The starting design is an antibody Fv that sits across a helix and the neighboring strands of an alpha-D-phosphohexomutase alpha/beta/alpha domain-containing protein from Nitrospiraceae. Every structure and binding outcome described here is computed, not measured.

Target sequence: MGLRLVEHTKKEEGVTINPAIFREYDIRGIWGKDLTEEVIEKTGRAFAFYLRNTLQKEKIKISIGRDVRLSSITLFHALSRGLLKSGIDVVDIGVCPTPLQYFSLFHLPVDGGVMITGSHNPPEFNGMKLSVGKETIYGEKIQNIKRIIEQGNFINGEGTIGAYEIIPAYREYLKKDFAQLGGIKVVVDAGKWYRRPCCASSDERPRL

Starting design: VH: EVQLQQSGTVLARPGTSVKMSCKASGYTFSFNSMHWVKQRPGQGLEWIGSIYSNVGIINYKQKFKGKAKLTAVTSASTAYMEVNSLTNEDSAVYYCTRVSSLGRLSYWGQGTLVTVSA VL: DIQMTQTTSSLSASLGDRVTIGCRASQDGDGELNWYQQKPDGAVRLLIYYEKYLHSGVPSRFSGSGSGTHFSLTISNLEQEDIGTYFCHQRYGGRNTFGSGTKLEIK

The predicted pose of the binder on its target:
Amino acid sequence: MGLRLVEHTKKEEGVTINPAIFREYDIRGIWGKDLTEEVIEKTGRAFAFYLRNTLQKEKIKISIGRDVRLSSITLFHALSRGLLKSGIDVVDIGVCPTPLQYFSLFHLPVDGGVMITGSHNPPEFNGMKLSVGKETIYGEKIQNIKRIIEQGNFINGEGTIGAYEIIPAYREYLKKDFAQLGGIKVVVDAGKWYRRPCCASSDERPRL
Amino acid sequence: EVQLQQSGTVLARPGTSVKMSCKASGYTFSFNSMHWVKQRPGQGLEWIGSIYSNVGIINYKQKFKGKAKLTAVTSASTAYMEVNSLTNEDSAVYYCTRVSSLGRLSYWGQGTLVTVSA
Amino acid sequence: DIQMTQTTSSLSASLGDRVTIGCRASQDGDGELNWYQQKPDGAVRLLIYYEKYLHSGVPSRFSGSGSGTHFSLTISNLEQEDIGTYFCHQRYGGRNTFGSGTKLEIK
Repeated sequence: MGLRLVEHTKKEEGVTINPAIFREYDIRGIWGKDLTEEVIEKTGRAFAFYLRNTLQKEKIKISIGRDVRLSSITLFHALSRGLLKSGIDVVDIGVCPTPLQYFSLFHLPVDGGVMITGSHNPPEFNGMKLSVGKETIYGEKIQNIKRIIEQGNFINGEGTIGAYEIIPAYREYLKKDFAQLGGIKVVVDAGKWYRRPCCASSDERPRL
Repeated sequence: EVQLQQSGTVLARPGTSVKMSCKASGYTFSFNSMHWVKQRPGQGLEWIGSIYSNVGIINYKQKFKGKAKLTAVTSASTAYMEVNSLTNEDSAVYYCTRVSSLGRLSYWGQGTLVTVSA
Repeated sequence: DIQMTQTTSSLSASLGDRVTIGCRASQDGDGELNWYQQKPDGAVRLLIYYEKYLHSGVPSRFSGSGSGTHFSLTISNLEQEDIGTYFCHQRYGGRNTFGSGTKLEIK
């Protein structure tokens, strides 16, 4: 970062981005070709900028889950680097199925999240699904991520990262449902159990 | 159980450097940021900076830039802090502290006492 | 950076007393106000996070209150083990700032 402006005026140089990775529902391509560490770090920087402008908040925390692909840990590190440099706090929920990353949005006091997954693609592919609040972004919102990268409109900050074991938390959540039903709950609206996720640990509280 | 074991007391001369360690156990070291805090005798706590070594993120409070150097060796589950150009003002207890999943300074080492004297 | 002010540097009270320790922030830090206890031997632990929530293992006689720029920690039934120094703390813009501390002694 030679002569780099600290605020939104800094433009990063030298990264060519395949525009086809910005799909209707996710960001996806071939790891090592379309999705490089540099591209993913900039994607993290852009998502941070998007979050700040969309949510109008200074203190933003997001959860990040990933699948078991070898490239997913490298993608996680690059994405986290971009987010942390931008002042976003990261909750690393580790390797988990996609539904558990969505569970984290209700269970943890986070402002959004990312699921890193190749889904059903061949092994050389990977991708990520981005959420703001409790909903995945898509369409023009993903194209906004691309535009932010192209413009170099990044913010700077000092995020911190910590791990959270989402799988045990999910098992405890199911266990409470089971015990509460005294067996089987015949007429359970799933919505009743998500209205306000219980705090996963005593260290955490719900956001406003 | 998360535990942070810090290196022992250091007696140092002015103008030298000290490198202290913080060895973590009871969690996977590389998953959480580590923070460092200074406390001069009879005074309060002062944040120095933080490190997340997996991706090379290091943050310093402005007054400690160039004065403190944070490093880590992930394979040894150990964070380090080096304080250079020691003066009497560097005589303090230095704590390492590990963040919770949401960034709170929840786990603290026992502290390392550094005494700088001629 | 936010400045955290604890105007009372030391406080003496009797066992069983209700004790309140104040803390003022120079600006609103949007809700990440925490309280720490430092025991006489130097050990530090988190007591309260987000103004009012008890950290795991902290006795319910501890409580936190306040918002914006004015905060307090209350100990409702002072016990011998509560001897120590209490720091308020805020995380703002990714940086951590501690108050000057309030030393609590028991008569």

Numbering is sequential along each chain, rather than following an antibody scheme. Binder residues are marked VH or VL, and all others belong to the target.

In CDR-H2, VH Y52, V55 and I57 cover the target's helical residues H77, R81, L84 and K85, with the tyrosine also reaching I161. CDR-H1 follows the target strand from T160 to A163, and CDR-H3 meets K61, P109 and Y164. The light chain supplies salt bridges from VL E32 to K61, VL R91 to D89 and VL R95 to E158. Each candidate is made from, and compared with, the parent sequence, meaning the best design so far.

In the VH F31V + VH Y52N + VL G94S candidate, predicted recognition of the target is far poorer. In the parent, VH F31 rests on A163 and VH Y52 on L84 and I161, while VL G94 only grazes E158. The candidate cannot be placed reliably on the target. Removing two aromatic rings plausibly costs nonpolar contact, but no single mutation can be blamed.

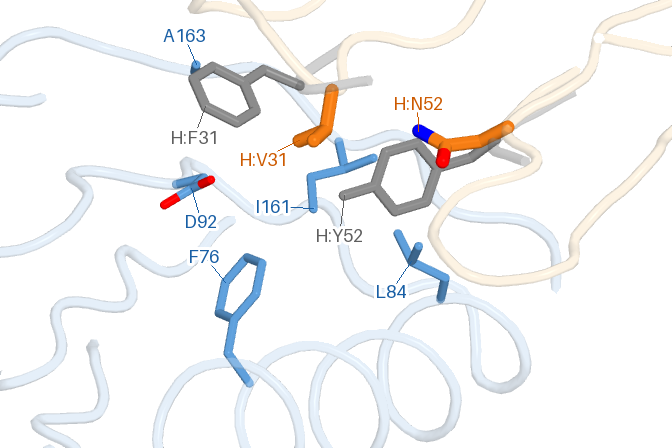
VH F31V and VH Y52N near target F76, L84, I161 and A163, with old side chains in gray, new ones in orange and target residues in blue. Dashes in these pictures mark polar contacts in a single prediction; only those that persist from model to model count as bonds in the text.

With VH V55S in place, the binder is predicted to fall far short of the parent sequence. The valine lies against H77 and R81 on the target helix, whereas the serine version has no dependable binding orientation. A hydroxyl may be costly to bury here without a suitable partner.

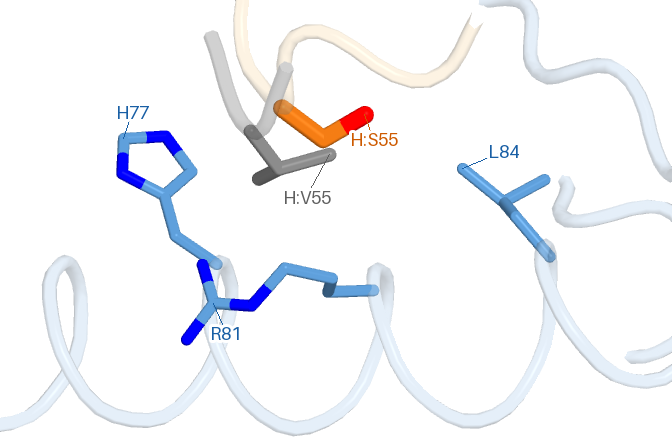
VH V55S, laid onto the parent's pose, beside target H77, R81 and L84.

The mutation VH S101N makes the modelled hold on the target much looser. The serine sits against Y164, and the asparagine candidate yields no trustworthy complex. The larger amide may fit poorly, though the contacts do not establish this.

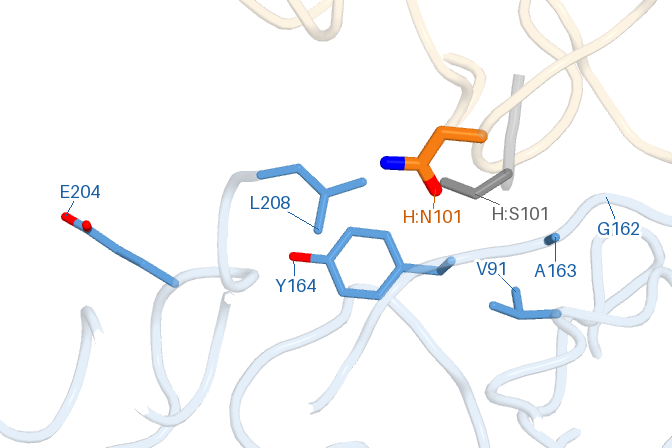
VH S101N among target V91, G162, A163 and Y164.

The VH L102K candidate is expected to bind much less strongly than the parent sequence. The leucine touches K61 and P109, and its backbone hydrogen-bonds to K61. With lysine, the placement of the Fv becomes uncertain, perhaps because a positive charge replaces a nonpolar group beside a target lysine.

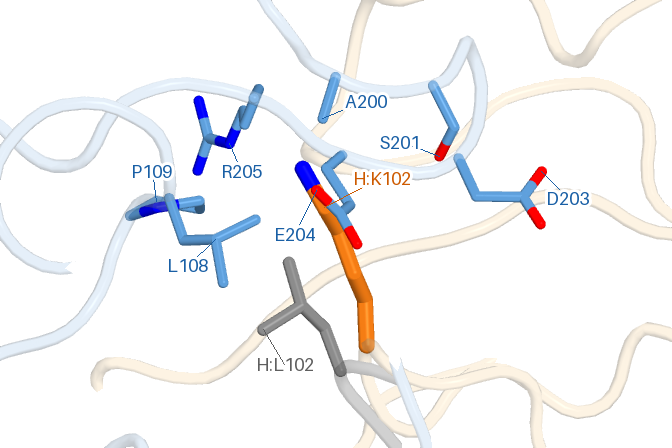
VH L102K, laid onto the parent's pose, near target L108, P109, D203 and E204.

The VH V55A mutation is predicted to leave the binder better able to bind the target. Alanine gives up the valine's contact with H77 but stays against R81, to which its backbone now hydrogen-bonds. Elsewhere, VH S101 gains a hydrogen bond to the backbone of A163. Together with the serine result, this suggests that a small side chain lets the loop approach the helix, provided it is nonpolar. This candidate becomes the parent sequence.

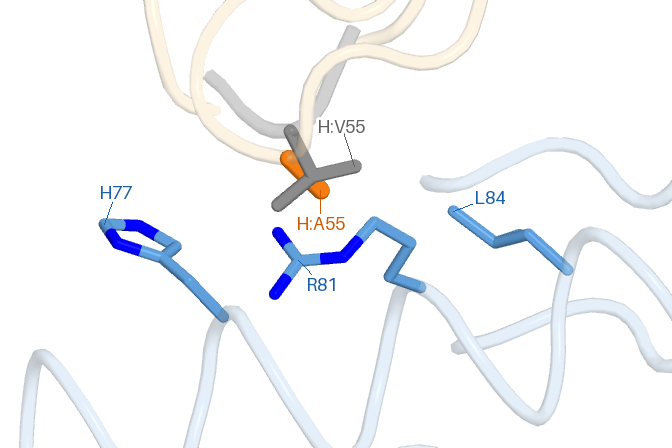
VH V55A beside target H77, R81 and L84.

Predicted affinity for VH G103Y + VL Y92F + VL R95I goes down sharply. In the parent, VH G103 brushes T160, VL Y92 leans on E58 and VL R95 forms a salt bridge with E158. No convincing complex emerges for the candidate. Isoleucine cannot preserve that salt bridge, but its effect cannot be separated from those of the other mutations.

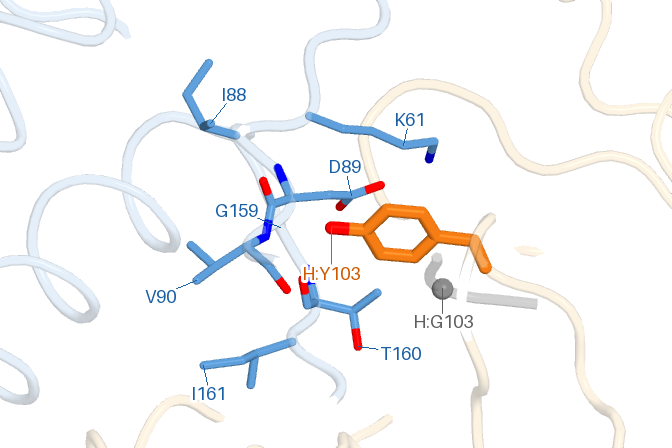
VH G103Y, laid onto the parent's pose, near target K61, D89, V90 and T160.

In the candidate carrying VH G103Y alone, computed recognition is also far poorer. The glycine's marginal contact with T160 gives way to a model with no settled interface, so the light-chain mutations are not needed for such a loss. In this parent, the ring may lack room, or the loop may depend on glycine's flexibility.

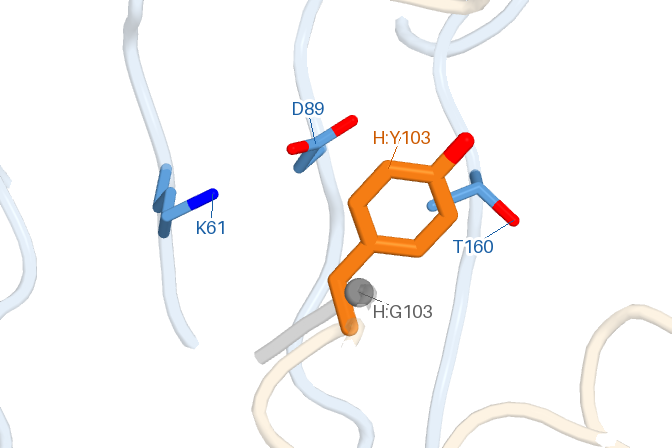
VH G103Y, superimposed on the parent's pose, with target K61, D89 and T160.

With VH N54G + VH I57V + VH G103Y in place, the binder is predicted to outbind the parent sequence. VH G54 retains only a trace of the asparagine's contact with H77, and VH V57 keeps R81 and L84 while releasing K85. VH Y103 now lies against K61, D89 and T160.

The Fv also shifts. VH F31 leaves A163 for R66, F76 and H77, VH N32 loses G162, and VH L102 loses its backbone hydrogen bond to K61. One reading is that a trimmed CDR-H2 permits an orientation that accommodates the tyrosine, although neither trimming mutation is tested alone. All three mutations are carried forward.

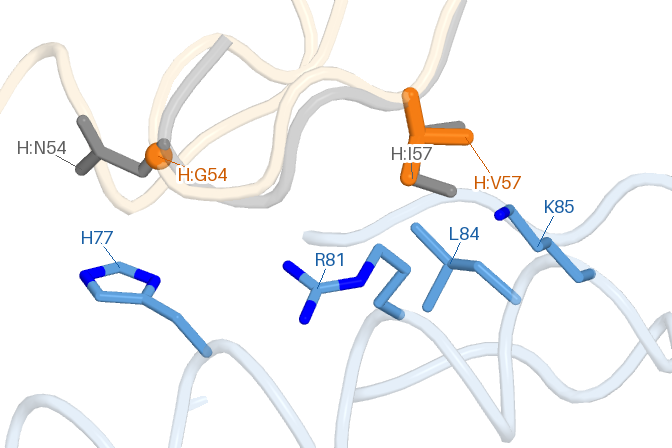
VH I57V and VH N54G alongside target H77, R81, L84 and K85.

The mutation VH Y52I greatly loosens the predicted hold on the target. In the new parent, this tyrosine hydrogen-bonds to H77 and nestles against H77, S80, L84 and I161, spanning helix and strand. The isoleucine candidate finds no reliable placement, which suggests that hydrophobicity cannot substitute for the ring's reach and hydroxyl.

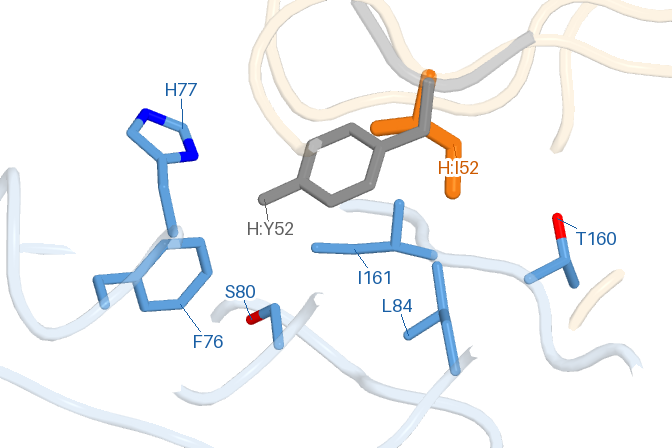
VH Y52I, laid onto the parent's pose, among target H77, S80, L84 and I161.

The VL G93R candidate is expected to bind about as strongly as the parent sequence. Where glycine just reaches E158, arginine forms a salt bridge with E58. However, the bridge from VL R95 to E158 and a hydrogen bond from VL Y50 to K61 disappear. Gains and losses seem to cancel, and the mutation is not kept.

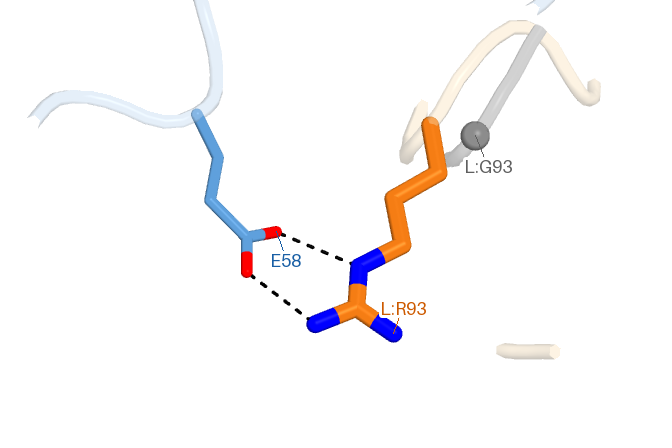
VL G93R with target E58.

The VH Y52V mutation is predicted to leave the binder far less able to bind the target. The tyrosine's contacts with helix and strand give way to an ill-defined complex. As with isoleucine, a branched aliphatic side chain is probably too short to span both surfaces.

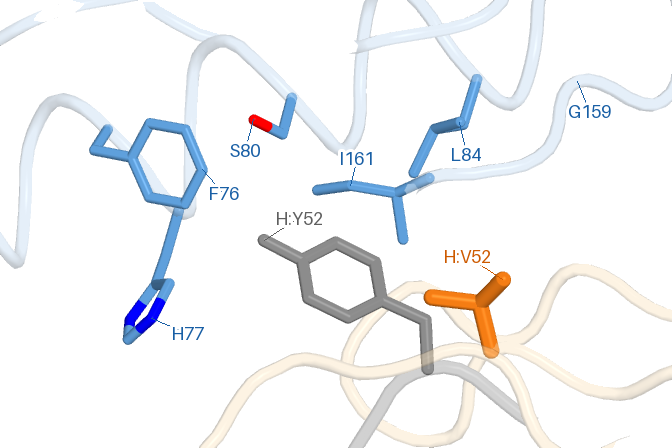
VH Y52V near target H77, S80, L84 and I161.

Predicted affinity for VL E32R drops steeply. The glutamate touches K59 and pairs with K61, despite lying near the acidic D89. Arginine replaces that salt bridge with a positive charge close to K61. Repulsion likely contributes to the loss, which a new hydrogen bond from VH N59 to the backbone of G159 does not offset.

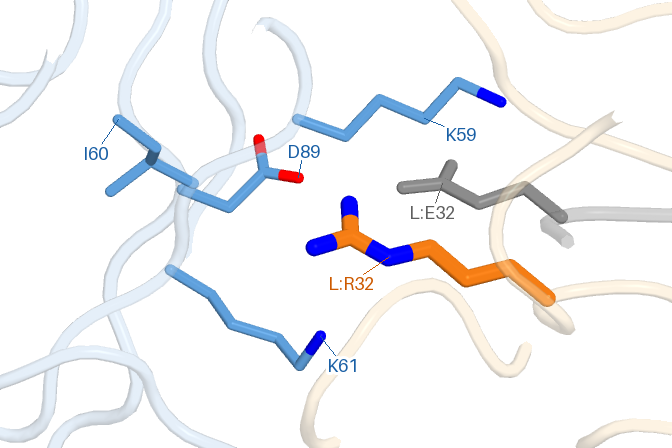
VL E32R beside target K59, I60, K61 and D89.

In the VH G54T candidate, modelled recognition is much poorer. Threonine makes fuller contact with H77 than glycine does, but VH Y52 loses its packing against H77 and S80, and VH F31 trades R66 for I73. The added bulk appears to gain a local contact at the expense of the tyrosine's seating.

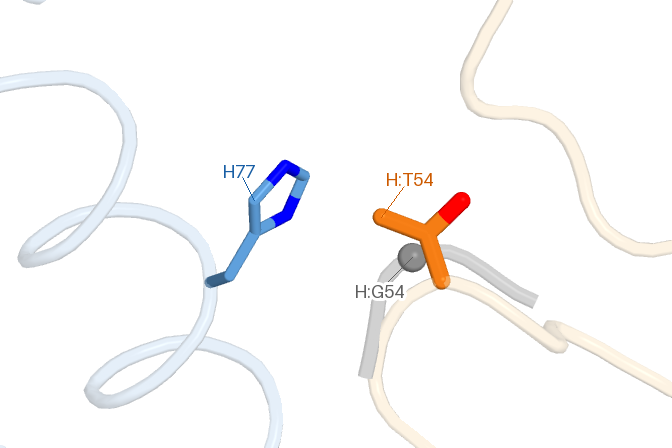
VH G54T next to target H77.

With VL N96W in place, the binder is predicted to outperform the parent sequence. The asparagine has no consistent target contact, whereas tryptophan both rests on T160 and hydrogen-bonds to it. VH F31 gains I73, VH L102 gains V91, and VH N59 bonds to the backbone of G159. In exchange, hydrogen bonds from VH N32 to A163 and from VH S33 to T160 are lost, as is the backbone pairing of VH S33 with I161. The indole probably fills space that asparagine cannot reach, and the mutation is kept.

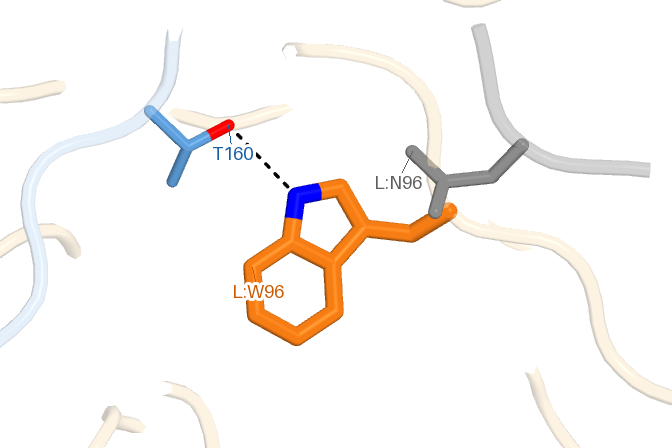
VL N96W with target T160.

The best design overall carries VH N54G + VH V55A + VH I57V + VH G103Y + VL N96W. It is predicted to bind far better than the starting design, and its interface is modelled with confidence.

Final design: VH: EVQLQQSGTVLARPGTSVKMSCKASGYTFSFNSMHWVKQRPGQGLEWIGSIYSGAGVINYKQKFKGKAKLTAVTSASTAYMEVNSLTNEDSAVYYCTRVSSLYRLSYWGQGTLVTVSA VL: DIQMTQTTSSLSASLGDRVTIGCRASQDGDGELNWYQQKPDGAVRLLIYYEKYLHSGVPSRFSGSGSGTHFSLTISNLEQEDIGTYFCHQRYGGRWTFGSGTKLEIK

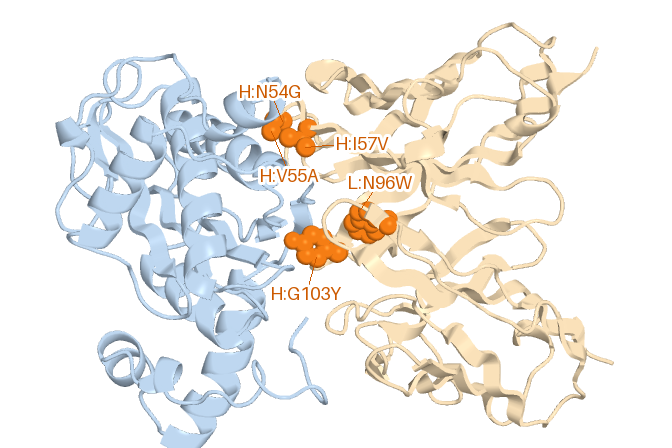
The final complex, with the target in pale blue, the binder in pale orange and side chains that differ from the start as orange spheres.

Against this target, the predictions favor an aromatic core. VH Y52 spans the helix and I161, while VH F31 covers R66, I73, F76 and H77. VH Y103 lies along K61, V91 and T160 to G162, and VL W96 meets T160. Facing the helix, the preferred combination is compact, with glycine at VH 54, alanine at VH 55 and valine at VH 57. VH Y103 is favored only alongside VH G54 and V57, so those three are best treated as a set.

Around this core, the models favor keeping serine at VH 101 and leucine at VH 102, the latter against V91, Y164 and L208. Complementary charges also remain, with VL E32 facing K61, VL R91 facing D89 and VL R95 facing E158. The predictions argue against shorter aliphatic residues at VH 52, threonine at VH 54, serine at VH 55, asparagine at VH 101, and positive charge at VL 32 or VH 102.